# Reading a minibinder interface on a Solanum ubiquitin-like protein

A leucine in a loop, set between a glycine and a lysine, marked the site studied here on a ubiquitin-like domain-containing protein from Solanum. The binder was a helical miniprotein of 92 residues. Every structure and binding outcome below came from computer prediction, and none was measured in an assay.

Target sequence: MDLFFYPTKGCSFAIEVGYFDTILEVKEKIQKYQGIPIPKQTLIFKGNILADDLNVHYSNILDRSHIQLVTDFEPNKNVVVKLDHQKIKLLLKMSTSTKSVILLKVDVTVSLRMVKEKIHEMKGIQVSKLILRANGLKLIDHYRLQDYGFSDNSEIDVSIRFDAIASPPTITTSSESSVNN

Starting binder: SDEEDMLEITIRQLQAMIARGRAGRATAEDVRLQEIFVRIYQASARHAKQSEPGSPENRRLRALVARIKSLAREFHLLAREQARRERRNGGN

This is the structural model for those sequences.
Amino acid sequence: MDLFFYPTKGCSFAIEVGYFDTILEVKEKIQKYQGIPIPKQTLIFKGNILADDLNVHYSNILDRSHIQLVTDFEPNKNVVVKLDHQKIKLLLKMSTSTKSVILLKVDVTVSLRMVKEKIHEMKGIQVSKLILRANGLKLIDHYRLQDYGFSDNSEIDVSIRFDAIASPPTITTSSESSVNN
Amino acid sequence: SDEEDMLEITIRQLQAMIARGRAGRATAEDVRLQEIFVRIYQASARHAKQSEPGSPENRRLRALVARIKSLAREFHLLAREQARRERRNGGN
């Protein structure tokens, strides 16, 4: 996930961190990429100093959170600054054809319902009939692509809800005559 | 609901991942899925905060979120321990 750091001096910067990184590991990345020594870093989130042994995930820090960095050092000029929103290419694997893959370029803030609406526009399939799956999960309409962590070239499996027309007829006593005596 | 069903599937997958982790058999796919499941429960927690407080749906979502958070933590610790052992044994 990406965290935005706002130092006491110099420009803000972004660093990609793991969800389960400790605060110490985050400080190691800041030292590596910005040249600020770990002992000179104090990270503050929502008014609280973050202890080194805390885990980012368990500190209620979310993707794109804003972290104050109290330090006397200025960040290096080779900082990678990432903008908030970006478009990604989704690979929509259509189960209606064994080889049909649709490329969809969308902003990561788009809902899964909007993805279904774009499929409807392209293929004429009713939104209510579409089922989207990834990572072994059925995707929820009101969630955003970023809520699932999708990135460029992420795959989404697209299937169509089956109606009762595929229900087999009840096979009753017709098999009783199969006894060959 | 579909959201509750998805969260319950997430729980079952995390439980299988924990069983593998306790046996020292956590996979790279398990580690990747853990990060996705963390994003999912955070999204569900956001939705629960926006729903009517005290509603049955809100209570169910909060309970599922809390359980997934606990399971994800347990798996994380098992996976980290396994990775540490593999490095000590020259597993890279």

Each mutant was made from the current lead, initially the starting binder, and compared with it.

## Binder helix 3 and the amino terminus

R73N replaced binder Arg73 in helix 3, whose contacts were unknown because the starting binder could not be placed reliably on the target. Computed against the current lead, the mutant was flat for binding. Its placement was also uncertain, and it was set aside.

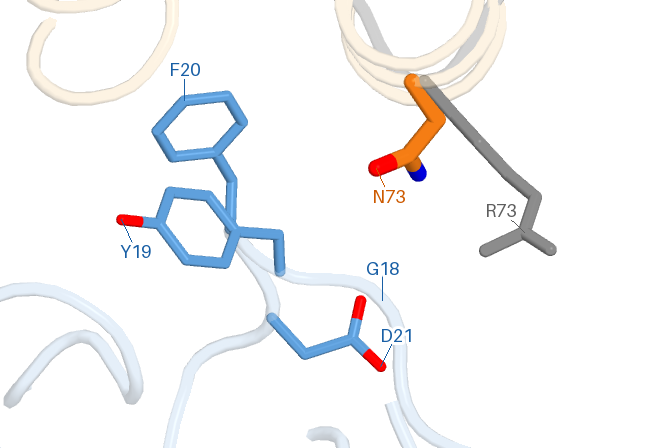
R73N is shown near target Tyr19 and Phe20, with the old binder laid onto the new pose, the old side chain gray, the new one orange and target residues blue. The close-ups each come from a single predicted structure, whose polar contacts are dashed; the discussion ignores those that don't recur across predictions.

R73H put a ring in place of the same arginine. What it did, in the prediction, was leave binding about as it was. Binder His73 rested against target His57, but the contact brought no clear advantage, and arginine stayed.

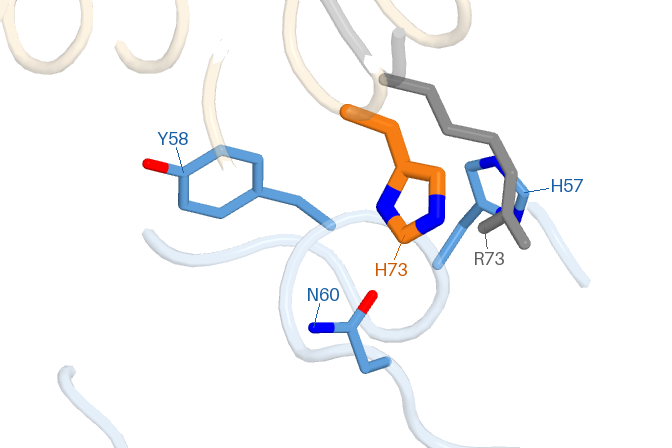
R73H is shown with target His57, Tyr58 and Asn60.

D2E lengthened binder Asp2 in helix 1, which had no assignable partner. Against the current lead, predicted binding was a tie. The mutant kept the negative charge, still lacked a dependable pose, and was not adopted.

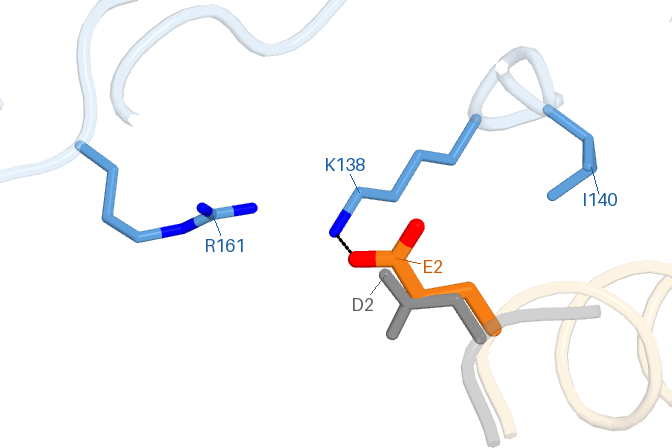
D2E is shown with target Lys138, Ile140 and Arg161.

D2T exchanged that aspartate for neutral threonine. Modelled against the target, the mutant lost affinity and was dropped. No trustworthy pose emerged, but the contrast with glutamate suggested that negative charge mattered here.

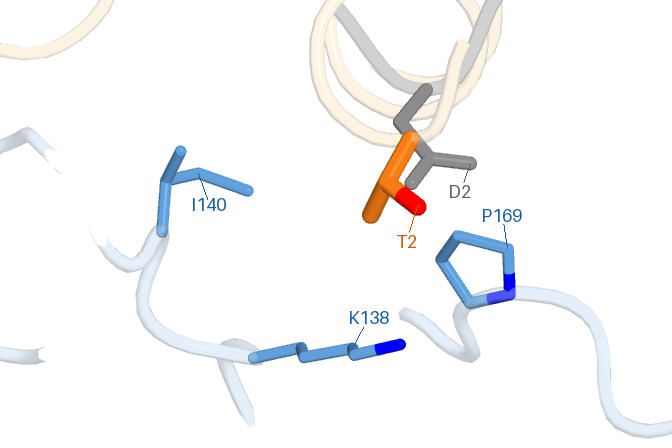
D2T is shown with target Lys138, Ile140 and Pro169.

## Along binder helix 2

F37K put lysine in place of binder Phe37, whose contacts were likewise unresolved. The computed outcome was negative for binding, so phenylalanine stayed. The pose remained uncertain, although trading an aromatic ring for a charge may have disturbed hydrophobic packing.

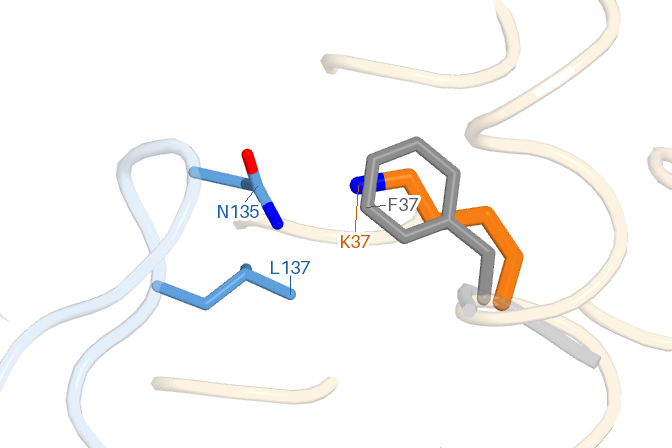
F37K is shown with target Asn135 and Leu137.

R39V replaced binder Arg39, also without known partners, with valine. Its effect was to reduce predicted binding, and it was discarded. There were no reliable contacts to explain this; valine's short reach, lack of charge or weaker preference for helices could have contributed.

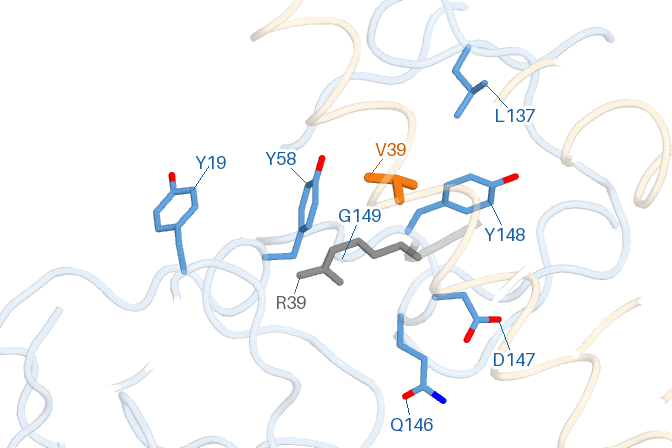
R39V is shown with target Tyr19, Gln146, Asp147 and Tyr148.

S44A removed the hydroxyl from binder Ser44, whose position on the target was undefined. In predicted binding, the advantage went to the mutant, which became the current lead. The binder now had a credible pose, with Ala44 just grazing target Tyr143. So light a contact suggested that alanine helped mainly by stabilizing the helix or suiting a nonpolar setting.

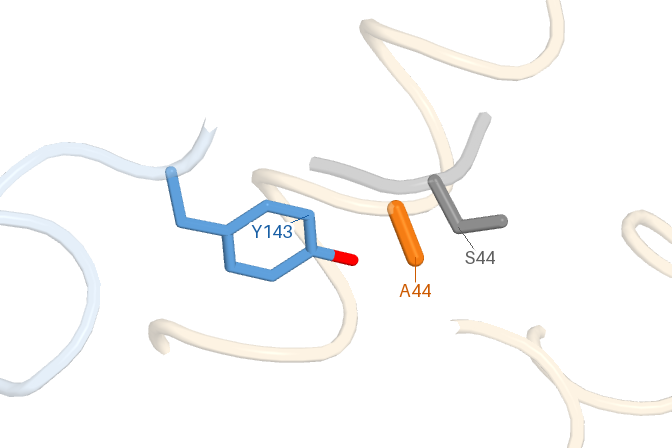
S44A is shown with target Tyr143.

## Beside target Leu137

T10V swapped a hydroxyl for a methyl group on binder Thr10, a helix 1 residue that only brushed target Leu137. The mutant showed a large gain in predicted affinity and became the current lead, carrying S44A with it. Binder Val10 packed against the leucine. Because valine and threonine have nearly the same shape, the gain probably came from offering a fully nonpolar surface to a nonpolar partner.

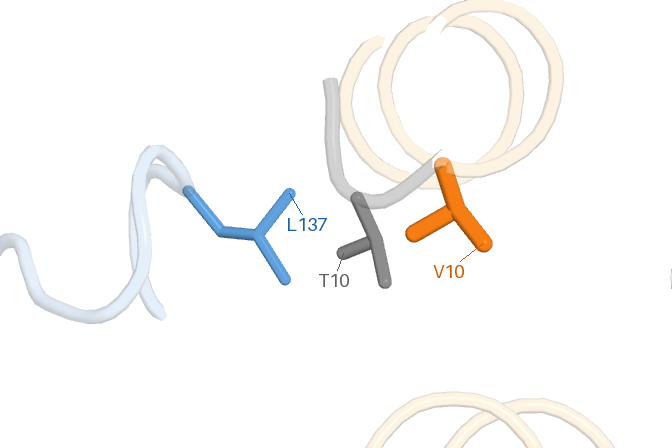
T10V is shown with target Leu137.

## Binder helix 3 and the target's aromatic residues

R73Y replaced binder Arg73, which in the current lead lay against target Tyr58. The computed result was negative for binding, and the replacement was dropped. Binder Tyr73 contacted target Phe20, Asn55, His57 and Tyr58. Elsewhere, binder Tyr41 gained packing and a hydrogen bond with target His57, and binder Gln42 met target Leu62. These additions did not explain the loss, a reminder that more contacts need not mean a better design.

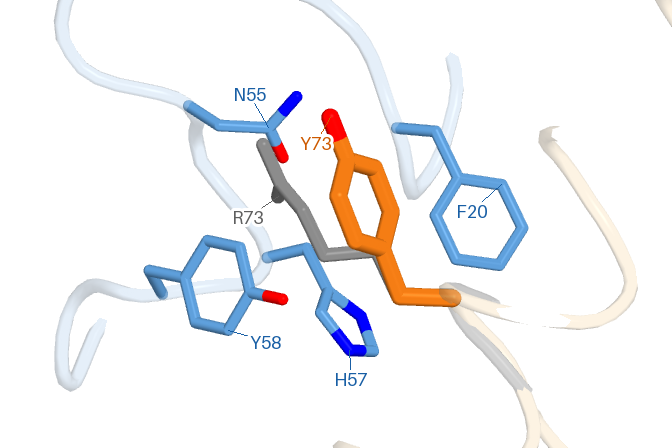
R73Y is shown with target Phe20, Asn55, His57 and Tyr58, the old binder laid onto the new pose.

R73N was tried again, now removing an arginine that touched target Tyr58. What it did was leave predicted binding roughly unchanged, so arginine remained. The pose shifted, binder Asn73 only skimmed target Phe20, and binder Val38 lost its contact with target Tyr19. Position 73 appeared to tolerate several polar side chains, though it accepted the bulky tyrosine less well.

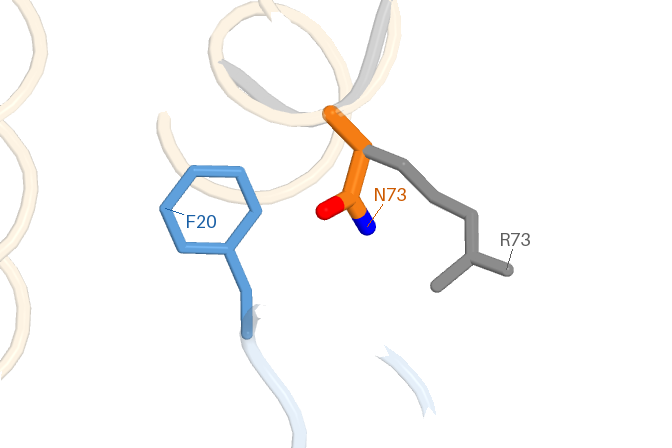
R73N is shown with target Phe20, the old binder laid onto the new pose.

## Where binder helix 2 met the target

R32A shortened binder Arg32, which formed a hydrogen bond to target Asn135. In predicted binding, the advantage stayed with the current lead. Binder Ala32 made no lasting contact with the target, so the missing hydrogen bond was the likely cost. New contacts from binder Val38 to target His57 and from binder Arg39 to target Tyr19 apparently did not compensate.

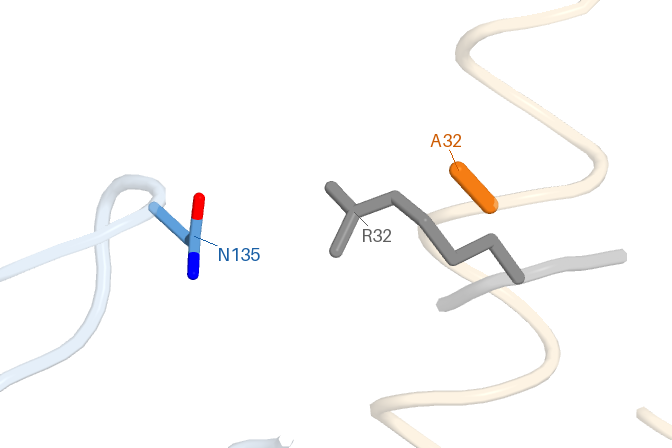
R32A is shown with target Asn135.

A44D introduced an acid at binder Ala44, which lightly touched target Tyr143. The mutant suffered a large loss in predicted affinity and was rejected. It could no longer be placed with confidence. Both serine and aspartate thus ranked below alanine, consistent with a position that preferred a small, nonpolar, helix-forming residue.

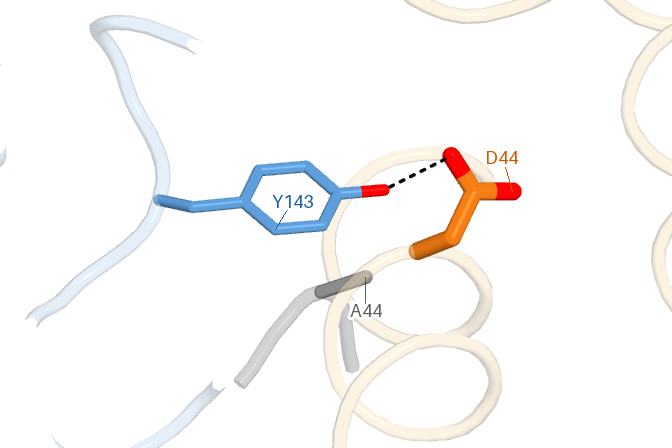
A44D is shown with target Tyr143.

Q42R replaced binder Gln42, which leaned on target Tyr19. Computed against the current lead, binding was essentially flat, and glutamine was kept. Binder Arg42 made only a glancing contact with target Met1, suggesting that the original packing contributed little.

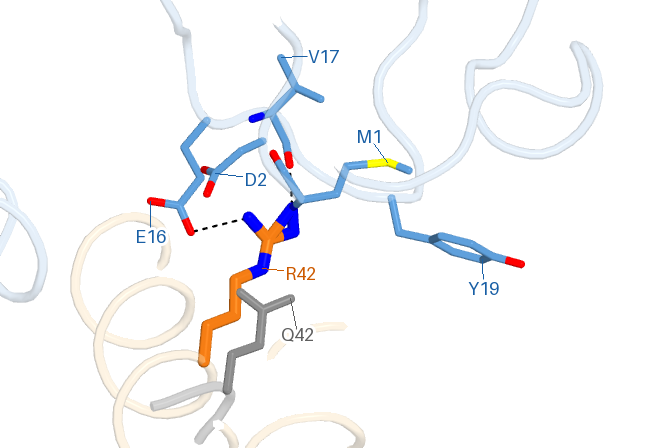
Q42R is shown with target Met1, Asp2, Glu16 and Tyr19.

## Binder helix 1 along the target loop

E3I replaced binder Glu3, which lay against target Ile140 and Tyr143 and formed a hydrogen bond to that tyrosine. Its effect was to reduce predicted binding sharply, and it was discarded. The pose became unreliable. An isoleucine side chain cannot accept a hydrogen bond, and the loss of negative charge near the start of the helix may have added to the cost.

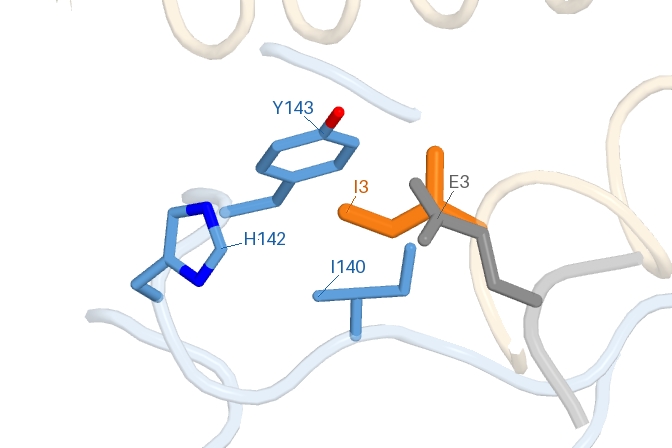
E3I is shown with target Ile140, His142 and Tyr143.

I9E made the opposite exchange at binder Ile9, which contacted target Leu137. In predicted binding, the advantage went to the mutant, and it became the current lead. Binder Glu9 still packed against the leucine, while binder Gln13 gained a hydrogen bond to the backbone of target Asn135. Glutamate's methylene groups may have preserved the packing while allowing a small adjustment that favored the new bond.

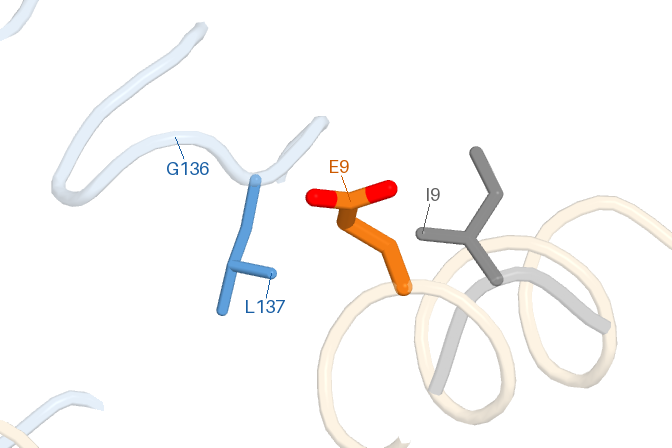
I9E is shown with target Gly136 and Leu137.

M6W enlarged binder Met6, which nestled among target Leu137, Ile140 and Tyr143. Modelled against the target, the mutant showed a large loss in affinity, and methionine stayed. No dependable pose remained. The rigid indole was probably too bulky for a space that flexible methionine could fill.

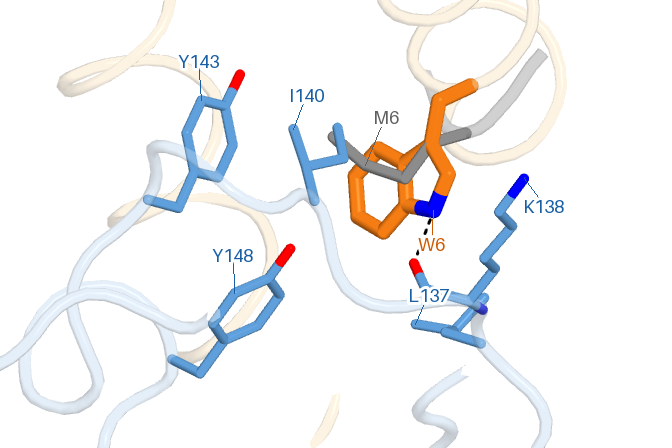
M6W is shown with target Leu137, Ile140, Tyr143 and Tyr148.

## The whole interface

The best design of the series combined S44A, T10V and I9E. It ranked far above the starting binder in predicted binding, and its interface was modelled with confidence.

Final binder: SDEEDMLEEVIRQLQAMIARGRAGRATAEDVRLQEIFVRIYQAAARHAKQSEPGSPENRRLRALVARIKSLAREFHLLAREQARRERRNGGN

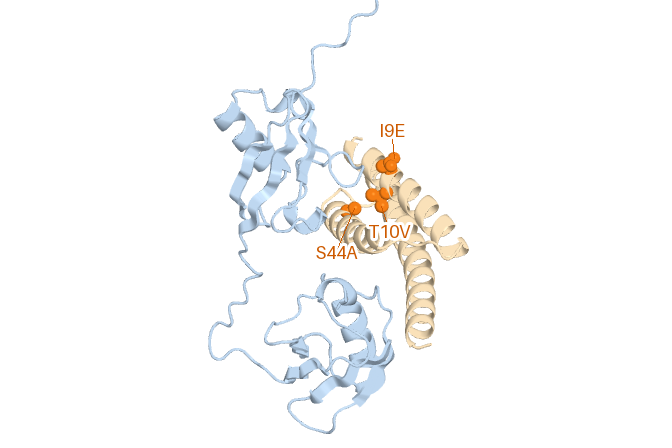
The final complex is shown with the target pale blue, the binder pale orange and the side chains that differ from the start as orange spheres.

On binder helix 1, the predictions favored flexible, hydrophobic Met6 and nonpolar Val10 against target Leu137, with methionine also reaching target Ile140 and Tyr143. Polar binder residues bordered this patch: Glu9 was preferred to isoleucine, Glu3 hydrogen-bonded to target Tyr143, and Gln13 to the backbone of target Asn135. Either acid suited binder position 2, where the final aspartate formed a salt bridge with target Lys138.

On binder helix 2, they favored small Ala44 beside target Tyr143, long Arg32 reaching target Asn135, and Arg39 against target Asp147. Binder Phe37 was preferred to lysine despite having no target contact in the final model. Binder Ile36 and Ile40 covered target Tyr148, binder Arg46 formed a salt bridge with target Asp147, and binder His47 hydrogen-bonded to target His142, although no mutant tested these residues. Binder positions 42 and 73 allowed some polar alternatives.

The predictions disfavored tyrosine at binder position 73 and the uncharged replacements tried at 2, 32 and 39. They weighed most heavily against a bulky ring at position 6, an acid at 44, and a hydrophobic side chain in place of the hydrogen-bonding glutamate at 3.